Client: How does a binder satisfy a site that mixes strand backbone, greasy side chains and charged groups? My target is a HAD domain-containing protein from Arthrobacter.

Target sequence: MRKVSLYLDVDGVLCPFGAAGVTDWGTRWRMSNAGLLEVAYAGELVESLNTLSRTPGLRCVWLTSWEEMAPEYLCPAIGLAGREWPVLASSGPAGGEGWWKLRALQRDLEETAPDRAVWIDDQL

Starting minibinder: QLDSLFRNYLLVFDFANGKIRRARLYSGNKPNSSFISTLRKPVFSDDDDDDDDDDLERTVTRTPDGKTITVYRSDKFELKLDENGRIIELRAL

Computed backbone of the complex, before any changes:
């Protein structure tokens, strides 16, 4: 079975920023409180991700500045089945250069050696 | 709304023998139906067909110290790999 790792950001991907993002995401927005943060999300997107996350051979991973808040607060707030997904930390070994997400991604790829990696981030 | 058109990037790496065999960029502009379509193709496709990715230019260059660097480039990003296929740099253009 081919192993696929999916690396998922929150901000600008699952939860939009600004009025332009809200307009582009249609009229079926929902609001919820994820801990102390109010978030907007699309229910259809969450349902589709829940279905996708059940794909055999797919490993979903949090790669987000939310870190542990994504499984702990975001997932229950929006109904996303990502509470057990691994979280890649923003802190890393001394001497790390460049973008912390890229360093964390590369370390995880070396450790898990997937056949395919899919990275979703609005900063790319 | 040009900035919103280039959010929700999806970058796909295919590996063989511990090296990146191919890197593909898929651009999405919304987290609704377009985002879902963007997710399903790269995750489910086993095809070696690369007609669906954005045009990535691949070049090979040498550093002054003689090492080889592979560069994948589009109008959205630049990705540099070392001789072992490790990611050296990824930046938005």
């Amino acid at each position: 079975m081919r192993k696929v790792s999916l690396y998922l950001d929150v901000d600008g991907v699952l939860c939009p920023f600004g009025a332009a993002g809200v307009t582009d995401w249609g009229t079926r927005w929902r609001m919820s409180n994820a801990g102390l943060l109010e978030v907007a999300y699309a229910g259809e997107l969450v349902e589709s991700l829940n279905t996708l996350s059940r794909t055999p051979g797919l490993r979903c991973v949090w790669l987000t500045s939310w870190e542990e808040m994504a499984p702990e607060y975001l997932c229950p707030a929006i109904g996303l089945a990502g509470r057990e997904w691994p979280v890649l930390a923003s802190s890393g070994p001394a001497g790390g250069e460049g973008w912390w997400k890229l360093r964390a991604l590369q370390r995880d790829l070396e450790e898990t050696a997937p056949d395919r990696a899919v990275w979703i981030d609005d900063q790319l | 709304q040009l900035d919103s058109l280039f959010r929700n990037y999806l970058l796909v790496f295919d590996f063989a023998n511990g090296k990146i065999r191919r890197a593909r960029l898929y651009s999405g502009n919304k987290p609704n139906s377009s985002f879902i379509s963007t997710l399903r193709k790269p995750v489910f496709s086993d095809d070696d067909d690369d007609d669906d990715d954005d045009d990535l230019e691949r070049t090979v260059t040498r550093t002054p110290d003689g090492k080889t660097i592979t560069v994948y480039r589009s109008d959205k990003f630049e990705l540099k790999l070392d001789e072992n296929g490790r990611i050296i740099e990824l930046r938005a253009l």

Consultant: Every structure and outcome here is a computed estimate, not a measurement. The binder's first strand pairs with the target's backbone between Asp115 and Asp121, while its first helix covers target Leu45, Leu52 and Ile120. Each trial mutates the incumbent, the best binder so far, and is judged against it.

Client: Would Y9F+F13L+L90Q be a gain or a loss for binding?

Consultant: Neither is predicted, so the start stays. Binder positions 9 and 13 keep their backbone hydrogen bonds, although Leu13 stops packing against target Ala117. Phe9 trades target Leu124 for Asp122, and Gln90 trades target Trp119 for Arg103. Intact strand pairing may explain the tolerance.

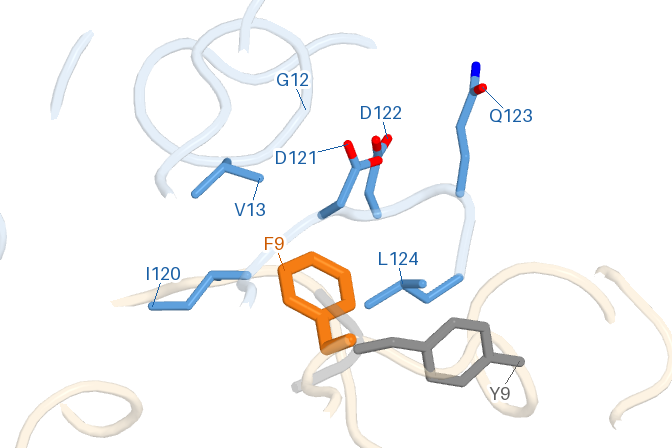
Y9F near target Asp121, Asp122 and Leu124, with the old side chain gray, the new orange and target residues blue. Only one of the repeated predictions is pictured each time, with dashes for its possible hydrogen bonds; the description keeps to bonds found in a majority of the models.

Client: Does S4D+T38L+P42A disrupt association?

Consultant: No, predicted association improves, making this the incumbent. In the binder's helix, Ala42 keeps the backbone hydrogen bond to target Arg116 and adds packing against Val118. Replacing rigid proline may let the helix settle. Binder positions 4 and 38 make no lasting contact, but could contribute indirectly.

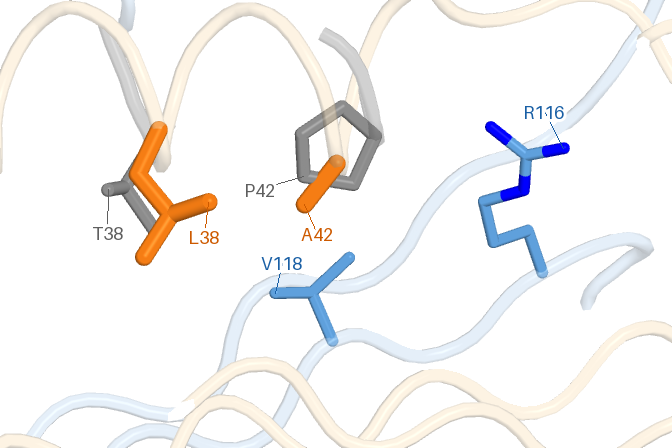
P42A and T38L, with target Arg116 and Val118.

Client: Comment on whether D14R+I36M favours or disfavours binding.

Consultant: It strongly disfavours predicted binding. On the binder's first strand, Asp14 forms a salt bridge with target Arg116; arginine puts two positive charges together instead, a likely penalty. In the helix, Met36 reaches target Leu49 but gives up Trp25 and Glu44.

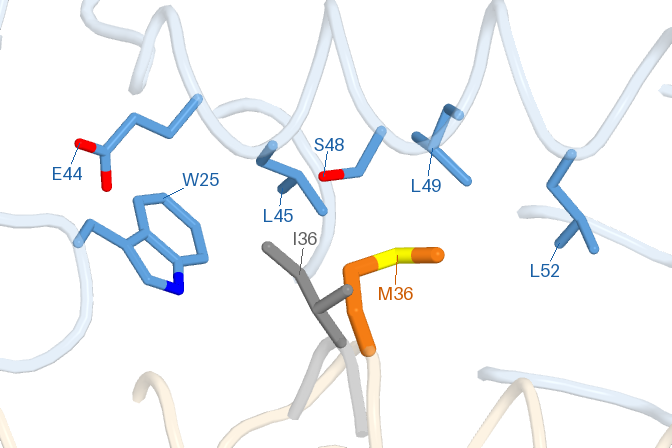
I36M among target Trp25, Glu44, Leu45, Ser48 and Leu49.

Client: Would L39I+F44L be a gain or a loss?

Consultant: Neither, as modelled, so the incumbent stands. Both helix positions shed contacts: Ile39 keeps only target Ile120, losing Leu6 and Leu52, while Leu44 keeps target Leu52 but loses Thr55. Staying hydrophobic may be enough here.

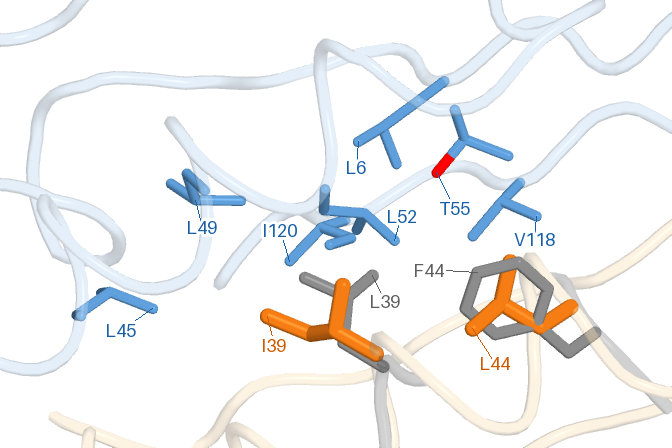
L39I and F44L, with target Leu6, Leu52, Thr55 and Ile120.

Client: Does F13P+A42I+R86N disrupt association?

Consultant: Yes, severely in the prediction, which cannot place the binder reliably. In the incumbent, Phe13 pairs with target Ala117, Ala42 touches target Val118, and loop residue Arg86 forms a salt bridge with target Glu110. Proline lacks the amide hydrogen used in strand pairing, making it a suspect, though any of these mutations could contribute.

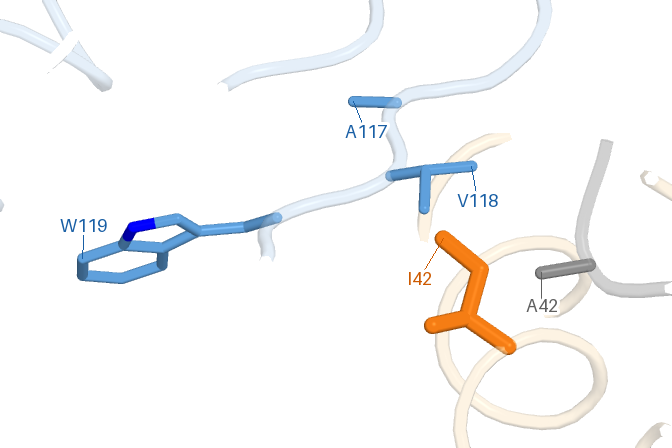
A42I laid onto the earlier design's pose, with target Ala117, Val118 and Trp119.

Client: Does N8G+L90I+A92N favour or disfavour binding?

Consultant: It favours predicted binding and is carried forward. On the binder's last strand, Asn92 touches target Leu124 and hydrogen-bonds to its backbone, which alanine's side chain cannot do. Ile90 retains target Leu102 and Trp119. Loop position 8 only grazes the target, before and after. The new bond plausibly helps, although binder Tyr9 loses its own to target Asp121.

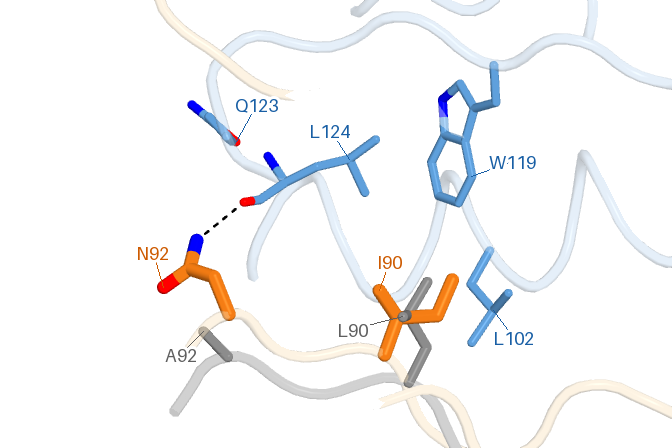
L90I and A92N, with target Leu102, Trp119 and Leu124.

Client: Is F6K+Y9E+R24Q a gain or a loss?

Consultant: A large predicted loss. Binder loop residue Phe6 rests against target Val13, Ile120 and Asp121, whereas lysine finds no steady partner. Glu9 restores pairing with target Asp121, and Gln24 removes a positive charge near target Arg116. Losing the aromatic packing, along with binder Asn92's hydrogen bond, may outweigh both.

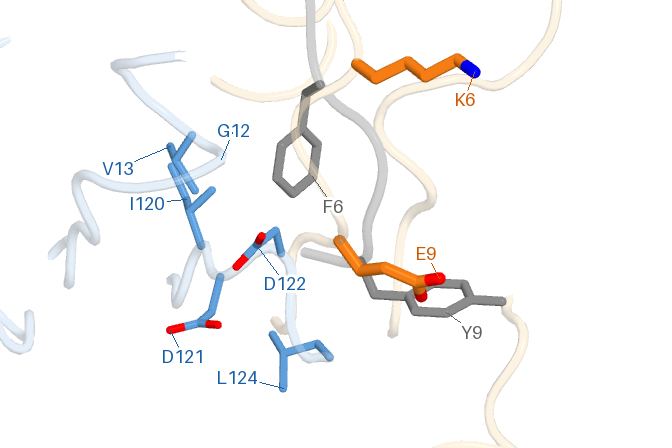
Y9E and F6K, with target Val13, Ile120, Asp121 and Leu124.

Client: Does D14R+F35I+D47E disrupt association?

Consultant: Yes, computed association weakens. Arg14 again faces target Arg116. The smaller Ile35 scarcely reaches target Val13, Leu45 and Ile120, which phenylalanine covers from the helix. In the binder's acidic loop, Glu47 loses aspartate's salt bridges to target Arg2 and Arg116 despite keeping its charge. Each could carry a cost.

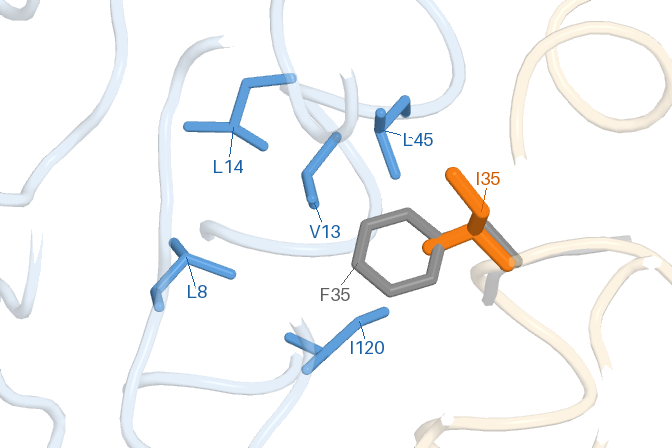
F35I beside target Val13, Leu45 and Ile120.

Client: Comment on whether R24P+F35M+S45E favours or disfavours binding.

Consultant: It strongly disfavours modelled binding, and the binder shifts position. Met35 holds only target Leu45. Loop residue Glu45 keeps a backbone bond to target Arg116 but loses serine's other hydrogen bonds to Arg116 and Arg2. Pro24 removes a repulsive charge, yet may distort the binder's second strand.

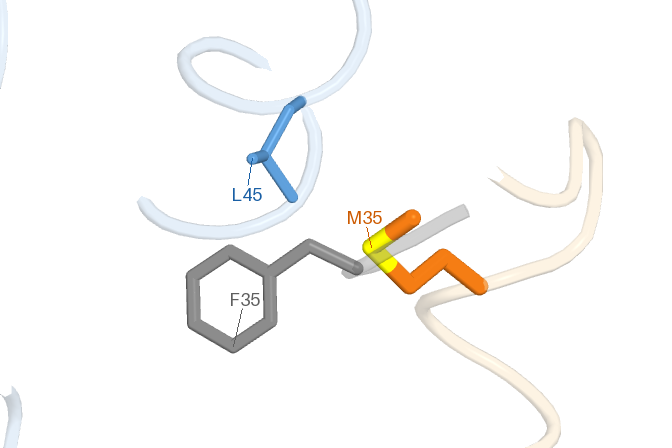
F35M beside target Leu45, with the old binder laid onto the new pose.

Client: Would F13D+V43A be a gain or a loss?

Consultant: A large computed loss, leaving no trustworthy arrangement to inspect. Aspartate, a poor strand former, brings charge where Phe13 meets target Ala117. Alanine shortens the helix side chain that touches target Leu58. Either could undermine the interface.

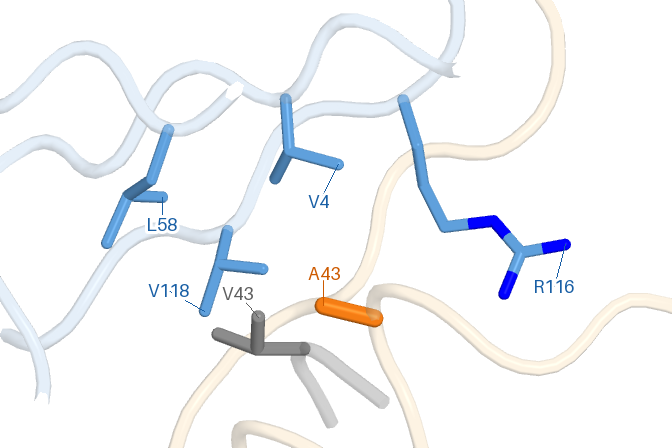
V43A, with target Val4, Leu58, Arg116 and Val118.

Client: Does L25F+N32L disrupt association?

Consultant: No, it is predicted to promote association, and becomes the incumbent. In the helix, Asn32 has no steady partner, whereas leucine lies against target Glu44 and Leu45, plausibly extending the hydrophobic face. On the second strand, Phe25 newly brushes target Leu124. Binder Tyr9 also regains its pairing with target Asp121.

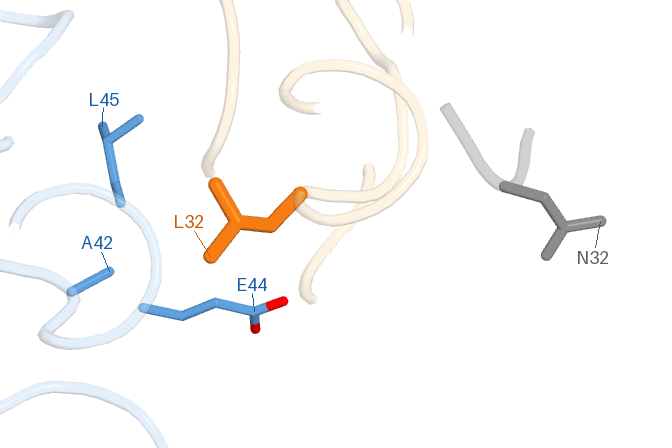
N32L near target Glu44 and Leu45, with the old binder laid onto the new pose.

Client: Does D3E+I36L+I90L favour or disfavour binding?

Consultant: It disfavours predicted binding. Leu36 loses target Leu45, and Leu90 exchanges the incumbent's contact with target Trp99 for Leu102. Binder loop position 3 stays unengaged. Leucine and isoleucine are equal in size, so their branching may matter.

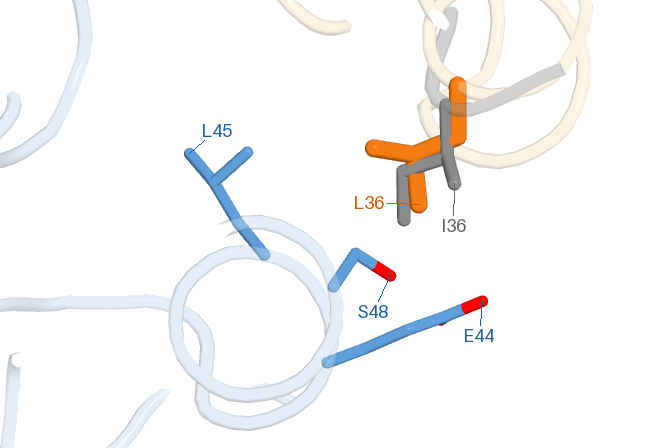
I36L beside target Glu44, Leu45 and Ser48.

Client: Is F15Y+D46T+R86Y a gain or a loss?

Consultant: A large loss is expected. On the first strand, Phe15 nestles among target Leu109, Pro114, Asp115 and Arg116. Tyrosine keeps only Asp115, perhaps because its hydroxyl fits poorly. The two loop mutations also remove salt bridges to target Arg2 and Glu110, so the blame cannot be apportioned.

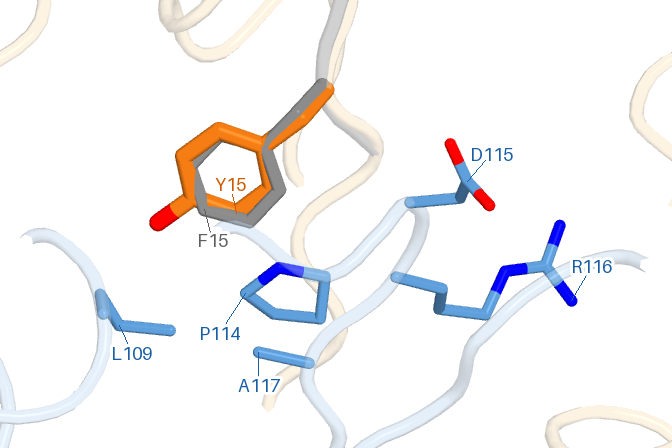
F15Y among target Leu109, Pro114, Asp115 and Arg116.

Client: Does D3S+F25L+I90L disrupt association?

Consultant: Yes, modelled association weakens. Leu25 loses its light touch on target Leu124, but Ser3 gains a backbone bond to target Val22, and Leu90 swaps target Trp99 for Leu102 and Leu124. These contacts do not readily explain the loss. I90L recurring in a losing set hints at a preference for isoleucine.

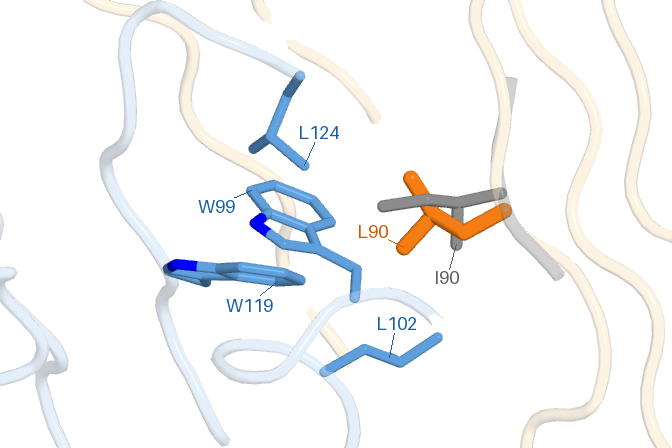
I90L, with target Trp99, Leu102, Trp119 and Leu124.

Client: Comment on whether L11R+L32I+A42I favours or disfavours binding.

Consultant: It disfavours computed binding. Arg11 keeps leucine's strand contacts and adds a hydrogen bond to the backbone of target Gln123, while Ile32 keeps the same partners. Ile42 loses target Val118, suggesting that bulk suits this helix position poorly, though the charge on binder Arg11 may also cost something.

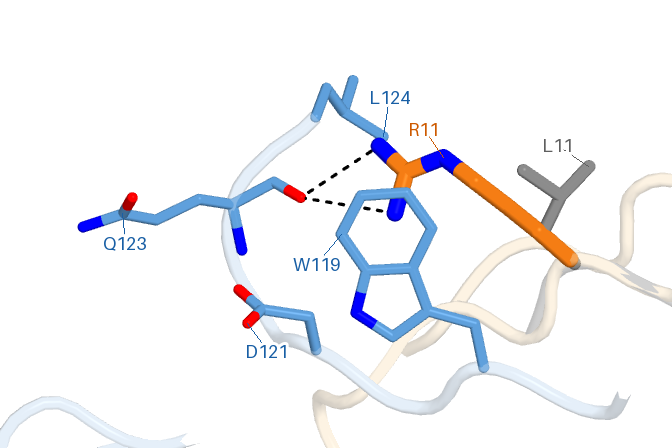
L11R, with target Trp119, Gln123 and Leu124.

Client: Would D3E+Y72F+F77I be a gain or a loss?

Consultant: A predicted gain, and it is kept. Binder loop position 3 and strand position 72 have no steady target contact before or after, and strand residue Ile77 touches target Leu124 just as phenylalanine does. The contacts leave this gain unexplained.

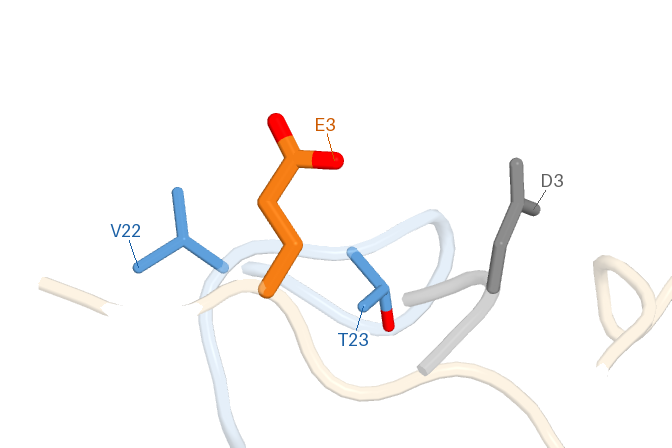
D3E near target Val22 and Thr23, with the old binder laid onto the new pose.

Client: Which design is best overall?

Consultant: This incumbent, which combines S4D+T38L+P42A, N8G+L90I+A92N, L25F+N32L and D3E+Y72F+F77I. It is predicted to be far better than the start, with a confidently modelled interface.

Final sequence: QLEDLFRGYLLVFDFANGKIRRARFYSGNKPLSSFISLLRKAVFSDDDDDDDDDDLERTVTRTPDGKTITVFRSDKIELKLDENGRIIEIRNL

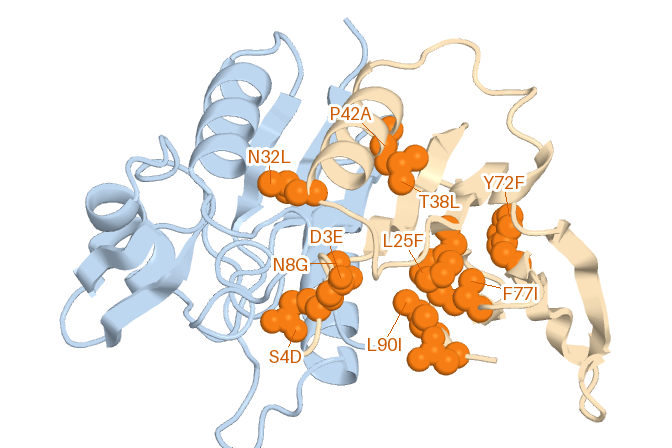
The final complex, with the target pale blue, the binder pale orange and side chains differing from the start as orange spheres.

Client: What does this target want from a binder?

Consultant: The predictions favour a strand whose residues 9, 11, 13 and 15 pair with target Asp121, Trp119, Ala117 and Asp115, with a hydrophobic side chain at binder position 13 and phenylalanine at 15. Alongside it, they favour a greasy binder helix bearing Leu32, Phe35, Ile36, a small Ala42 and Val43, with some latitude at 39 and 44. Binder Phe6, Ile90 and Asn92 extend the packing. Charges are best matched: binder Asp14 to target Arg116, binder Asp46 to target Arg2, and binder Arg86 to target Glu110.

Because the mutations come in groups, each preference is an inference. On that basis, the predictions argue against proline in the binder's strands, charge at 6 or 13, a positive residue at 14, bulk at 42, and giving up phenylalanine at 15 or 35.